Biochemist: Which surface of the target, a lipoprotein from Gammaproteobacteria, does this nanobody cover?

Structural biologist: A mostly helical face, formed by two stretches far apart in sequence. The structures and outcomes here are all computed, and none has been checked by experiment.

Biochemist: The target's sequence is MRPLTIDLHRLEYALDGRDTAEYYLDLENGEIRAVFPGEPAPGVMEKYDVQQDRYLQIEPLELAQSIAMREAFLFTQHDPIAHAVLSNALNGRKPLRTFDFKLEDFPETREAWLRYQTVQLREYAISWLHDNDLEPAGR

The starting nanobody is QVQLVETGGGLVQPGGSLRLSCTASGFIGPYRAMTWYRQAPGKQRELVAVIQSSRNNTNYTDSVRGRFTISRDNTKNMVYLQMNSLKPEDTAVYYCNVGFNTSWGQGTQVTVSS

Numbering is sequential along each chain, with no antibody scheme. Each design mutates the template, meaning the best binder so far, and the partners named for a binder residue belong to the target.

In CDR1, A33 lies against Y116 and hydrogen-bonds to Q120 through its backbone. Can A33->V out-bind the starting design?

Structural biologist: Yes, it is predicted to. Valine keeps both interactions and also rests against Q120, probably filling a little spare room. This becomes the template.

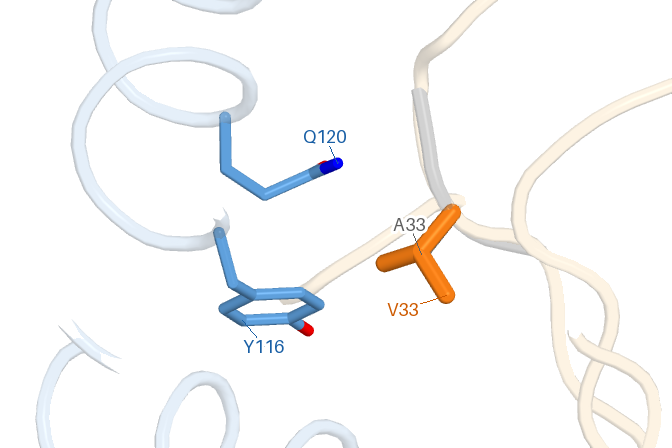
A33->V beside target Y116 and Q120, with the old side chain gray, the new one orange and target residues blue. Each close-up shows one of several predicted models, with close polar atoms joined by dashes; some don't hold up in repeat predictions, and the text doesn't count them.

Biochemist: In CDR1, F27 covers I126 and H130, and Y31 meets Q120 and E123. In CDR3, T102 touches Q65. True or false: F27->Q + Y31->N + T102->Y makes a weaker binder.

Structural biologist: True, much weaker in the prediction. N31 hydrogen-bonds to E123 and Y102 reaches A64, but Q27 only grazes S127. Losing the aromatic cover over I126 and H130 may be the cost, though these mutations can't be separated.

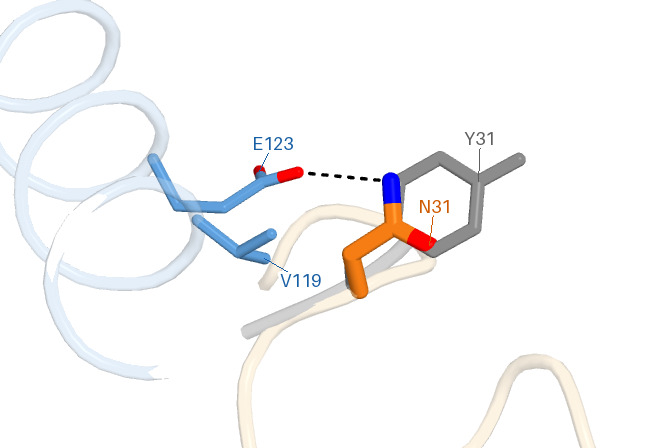
Y31->N with target V119 and E123.

Biochemist: G29, in CDR1, makes a backbone hydrogen bond to E123. True or false: G29->M would outperform the template.

Structural biologist: False, it is expected to underperform badly. Methionine contacts E123 and I126, but the backbone bond goes, as do those from binder F27 to S127 and binder Y31 to Q120. Glycine probably permits a loop shape that a bulky side chain disturbs.

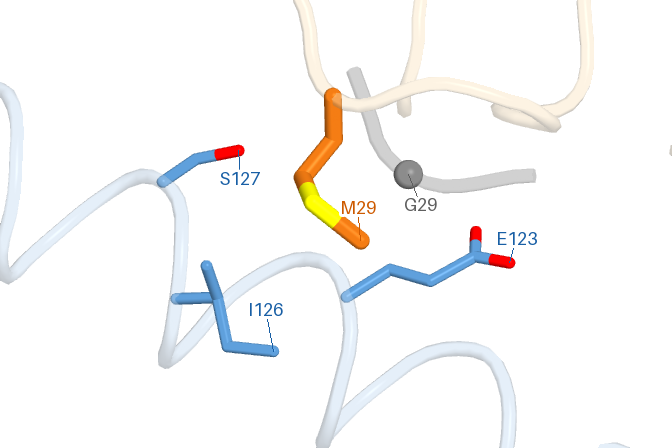
G29->M with target E123, I126 and S127.

Biochemist: F100, in CDR3, nestles among L61, Q65, A68, M69 and Y124. Is F100->Y an upgrade or a downgrade?

Structural biologist: A large predicted downgrade, with no reliable bound arrangement emerging. The added hydroxyl may be hard to bury in this tight, largely nonpolar pocket.

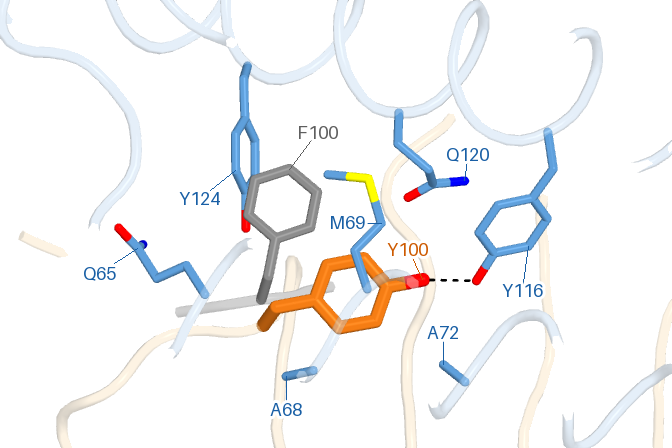
F100->Y with target residues including A68, M69 and Y124.

Biochemist: V50, in CDR2, sits against F75 and T76. True or false: the V50->A variant binds less tightly than the template.

Structural biologist: True, as modelled. Alanine still touches F75 but no longer reaches T76, so trimming the side chain likely leaves a gap.

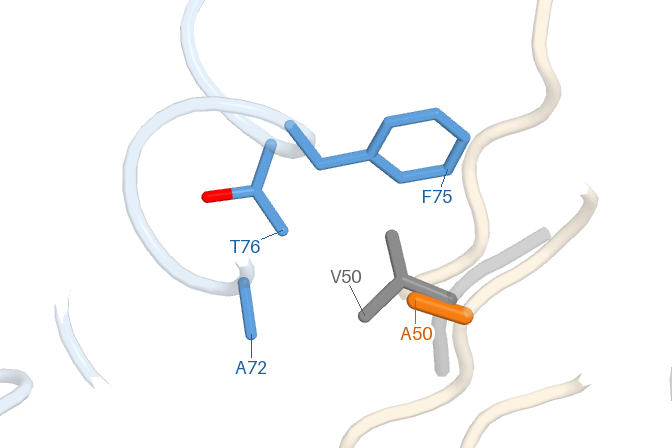
V50->A with target A72, F75 and T76.

Biochemist: R32, in CDR1, lies along E123 and Y124 and hydrogen-bonds to S127. Does the nanobody bind better with R32->V?

Structural biologist: No, predicted binding is about the same. Valine keeps only the E123 contact, and the loop's backbone bonds rearrange. The arginine seems dispensable, and the template stays.

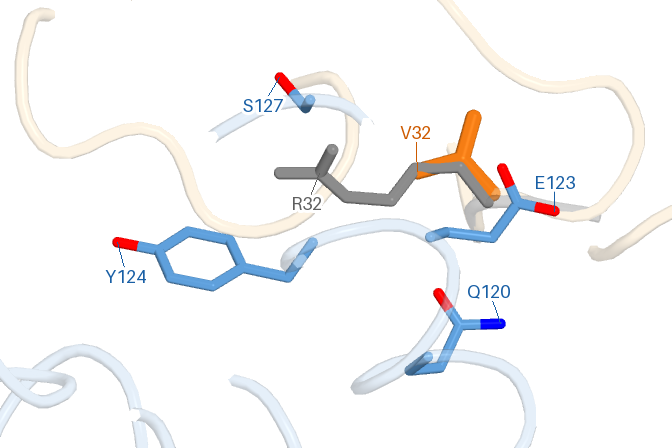
R32->V with target Q120, E123, Y124 and S127.

Biochemist: F27 covers I126 and H130, and V33 meets Y116 and Q120. N59, in CDR2, touches H78 and hydrogen-bonds to the backbone of F75. Can F27->N + V33->I + N59->L out-bind the template?

Structural biologist: No, it is predicted to fall far short, and its placement is uncertain. It gives up an aromatic ring and a hydrogen-bonding amide while enlarging position 33, and any of those could be responsible.

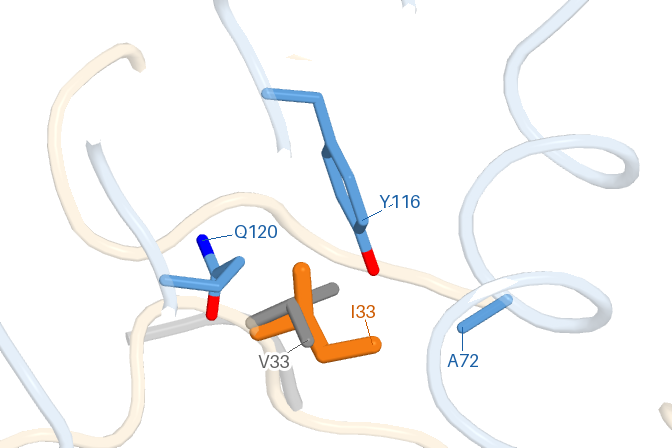
V33->I, laid onto the template's pose, with target A72, Y116 and Q120.

Biochemist: T102 touches just Q65. True or false: T102->K weakens binding.

Structural biologist: False, predicted binding strengthens. Lysine keeps Q65 and forms a salt bridge with E62, an acidic loop residue that threonine doesn't reach. That charge pairing likely explains the gain, although binder F100 also shifts toward A72. This is the new template.

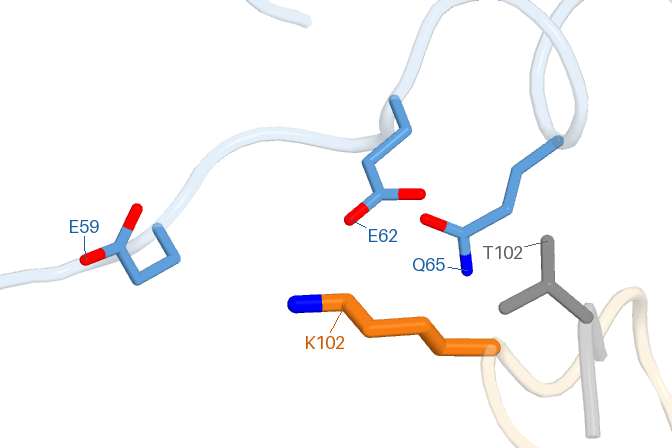
T102->K with target E59, E62 and Q65.

Biochemist: Y31 meets Q120 and E123, R32 meets E123, Y124 and S127, and N101 in CDR3 merely brushes Q65. True or false: Y31->L + R32->M + N101->K would outperform the template.

Structural biologist: True, it is expected to. L31 lies against V119 and E123, with backbone bonds to Q120 and E123, while M32 makes only light contact. K101 runs along Y124, hydrogen-bonds to S127 and forms a salt bridge with D131. It may take over the arginine's role while adding a charge pair, but no design isolates it. All three mutations enter the template.

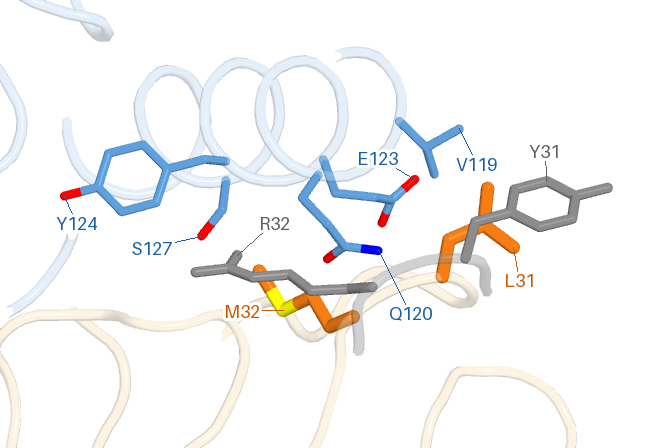
Y31->L + R32->M with target V119, Q120, E123, Y124 and S127.

Biochemist: S53, in CDR2, has no lasting contact with the target. Is S53->G an upgrade or a downgrade?

Structural biologist: Neither, a sideways move in the prediction. Glycine makes no lasting contact either, and a few contacts elsewhere drop out at no evident cost. We keep serine.

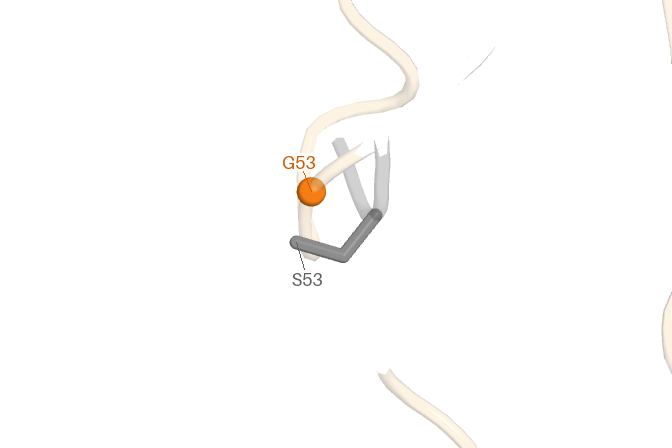
S53->G, with no target residue close enough to draw.

Biochemist: L31 rests on V119 and E123, with those backbone bonds to Q120 and E123. True or false: the L31->I variant binds less tightly.

Structural biologist: True, by the computed comparison. Isoleucine still touches E123 but loses V119 and the backbone bonds. Branching so near the main chain probably stops the loop from seating as closely.

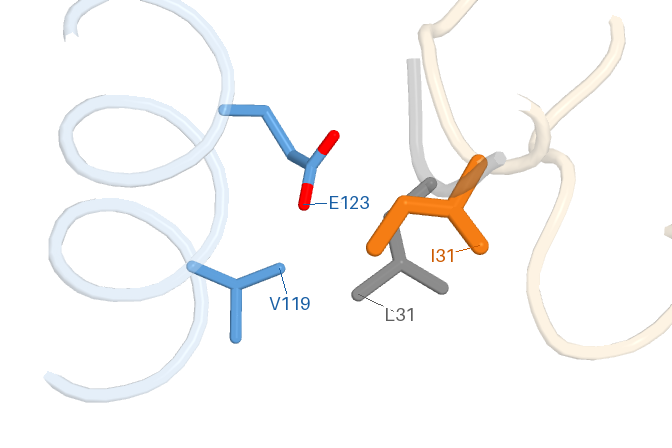
L31->I with target V119 and E123.

Biochemist: F27 now lies across I126, S127 and H130. Does the nanobody bind better with F27->W?

Structural biologist: No, about the same, as modelled. Tryptophan covers the same residues, which suggests this patch accepts a larger ring without rewarding it. Phenylalanine stays.

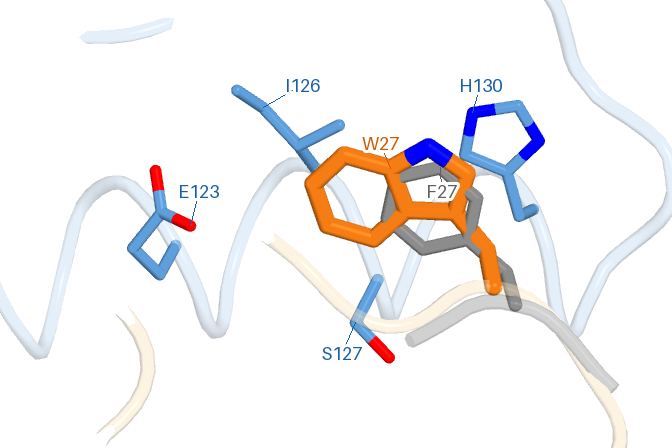
F27->W with target E123, I126, S127 and H130.

Biochemist: N59 hydrogen-bonds to the backbone of F75, F100 sits among A68, M69, A72 and Q120, and K102 pairs with E62. Can N59->D + F100->W + K102->N out-bind the template?

Structural biologist: No, it is predicted to fall short. W100 stays in the pocket and adds a hydrogen bond to Q120. However, D59 loses the bond to F75, and N102 trades the E62 salt bridge for a hydrogen bond. Those losses could explain it, so tryptophan's own effect remains open.

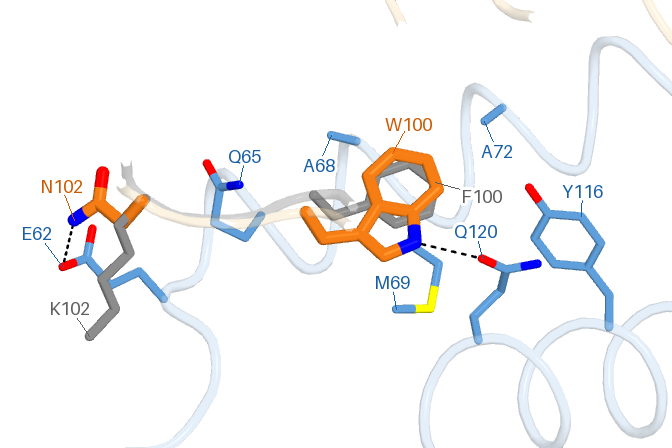
F100->W + K102->N with target residues including E62, M69 and Q120.

Biochemist: Besides filling that pocket, F100 has a backbone bond to Q65. True or false: F100->R makes a weaker binder.

Structural biologist: True, far weaker in the prediction, which yields no dependable complex. Burying a charged group beside alanines and a methionine is probably too costly.

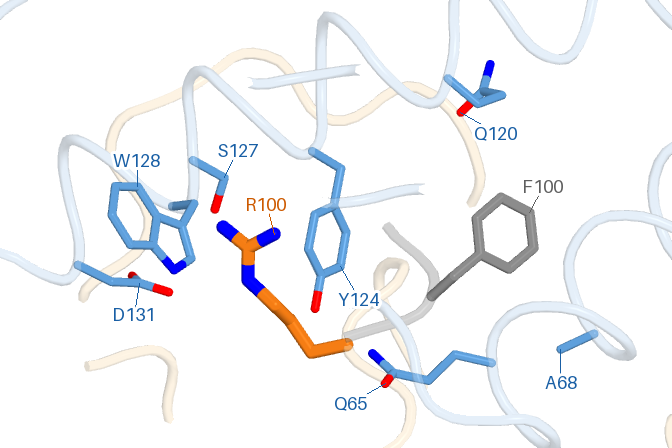
F100->R, laid onto the template's pose, with target residues including Q65, A68 and Y124.

Biochemist: M32 skims Q120, E123 and S127, V50 contacts A72 and F75, and F100 occupies its pocket. True or false: M32->N + V50->F + F100->V would outperform the template.

Structural biologist: False, it is expected to do far worse, and no convincing binding mode appears. Valine may underfill the pocket, or phenylalanine may crowd F75, but the blame can't be assigned.

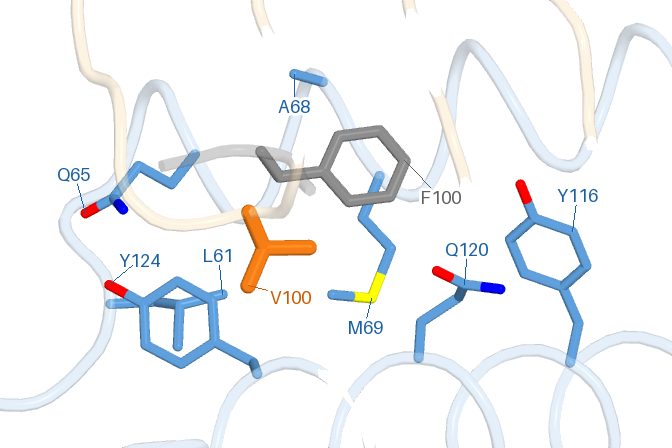
F100->V, laid onto the template's pose, with target residues including A68, M69 and Y124.

Biochemist: Q52, in CDR2, touches T76 and hydrogen-bonds to Y116 and the backbone of A72. Is Q52->V an upgrade or a downgrade?

Structural biologist: Neither, predicted binding holds level. Valine loses those bonds and hardly reaches T76, but binder V33 settles back against Y116 and Q120, which may compensate. The template keeps glutamine.

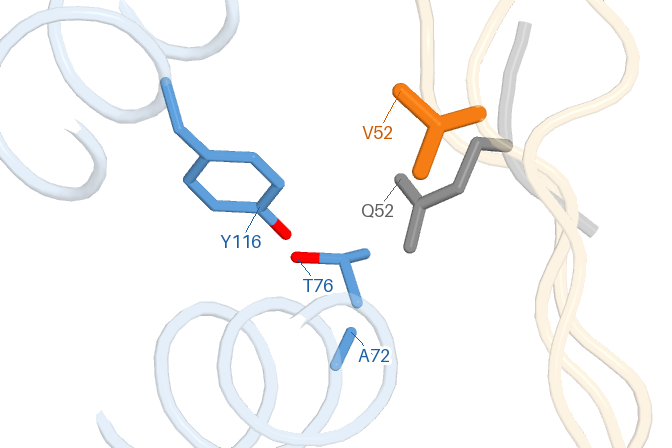
Q52->V with target A72, T76 and Y116.

Biochemist: G29 lightly touches E123, V33 skims A72, Y116 and Q120, and N59 bonds to F75. True or false: G29->P + V33->P + N59->W binds less tightly.

Structural biologist: True, much less tightly as computed, with no trustworthy placement. Prolines restrict the backbone and cannot donate its hydrogen bond, so they may distort CDR1. The bulky tryptophan could also contribute.

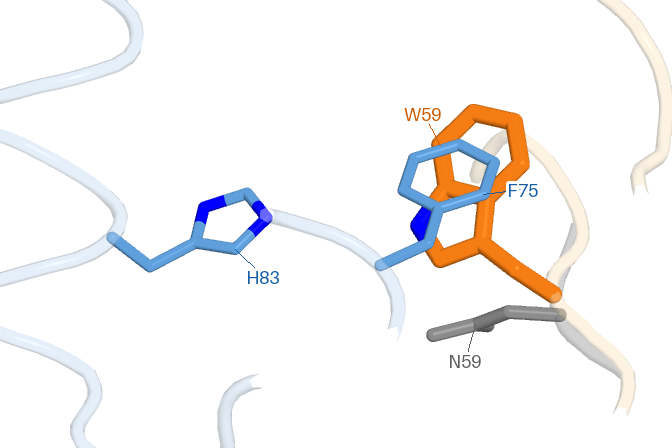
N59->W, laid onto the template's pose, with target F75 and H83.

Biochemist: L31 lies against V119 and E123, N59 bonds to F75, and K102 pairs with E62. Does the nanobody bind better with L31->D + N59->S + K102->M?

Structural biologist: No, predicted binding is worse. D31 keeps leucine's contacts but puts a negative charge beside E123. S59 loses the hydrogen bond to F75, and M102 touches Q65 and A68 without a salt bridge. Each is a plausible cost.

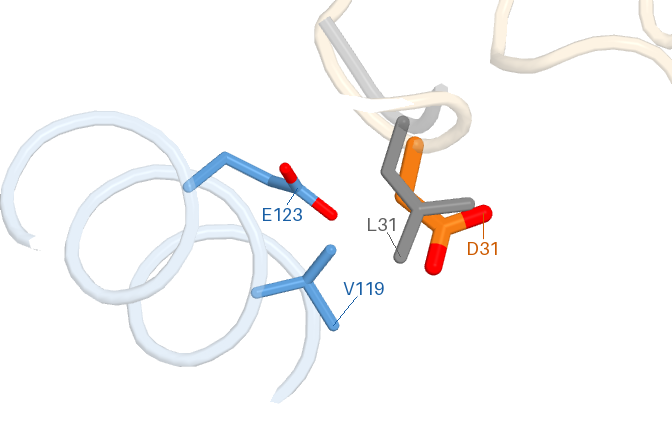
L31->D with target V119 and E123.

Biochemist: Which design comes out best overall?

Structural biologist: The one carrying Y31->L + R32->M + A33->V + N101->K + T102->K. It is predicted to bind far better than the start, with a confidently modelled interface.

Its sequence is QVQLVETGGGLVQPGGSLRLSCTASGFIGPLMVMTWYRQAPGKQRELVAVIQSSRNNTNYTDSVRGRFTISRDNTKNMVYLQMNSLKPEDTAVYYCNVGFKKSWGQGTQVTVSS

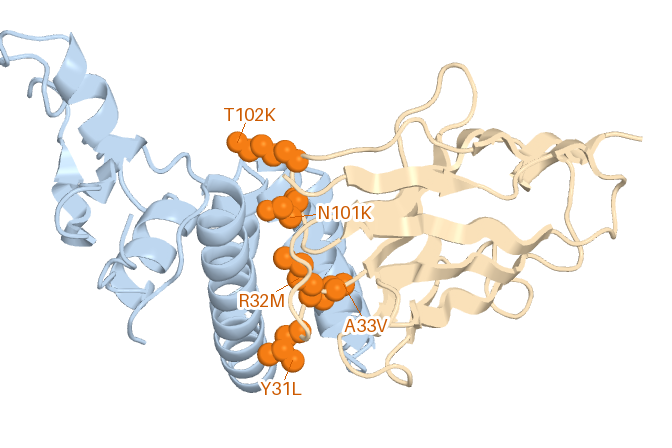
The final complex, with the target pale blue, the binder pale orange and side chains that differ from the start as orange spheres.

Biochemist: So what does this target want from a binder?

Structural biologist: The predictions favor a nonpolar core with positive charges at its edge. Binder F100 fills the pocket by target A68, M69 and A72, while binder L47, V50 and N59 gather around target F75, with N59 bonding to its backbone. Lysine at 102 pairs with target E62, and lysine at 101 with D131, though the latter's benefit appears only in combination.

In CDR1, they favor an aromatic ring at 27 over target I126 and H130, glycine at 29, leucine at 31 against target V119, and valine at 33. Binder positions 32, 52 and 53 tolerate the single substitutions tried.

They disfavor tyrosine or arginine at 100, methionine at 29, isoleucine at 31 and alanine at 50. With less certainty, since the evidence comes from combined mutations, they also argue against small polar residues at 27, prolines in CDR1 and an acidic side chain beside target E123.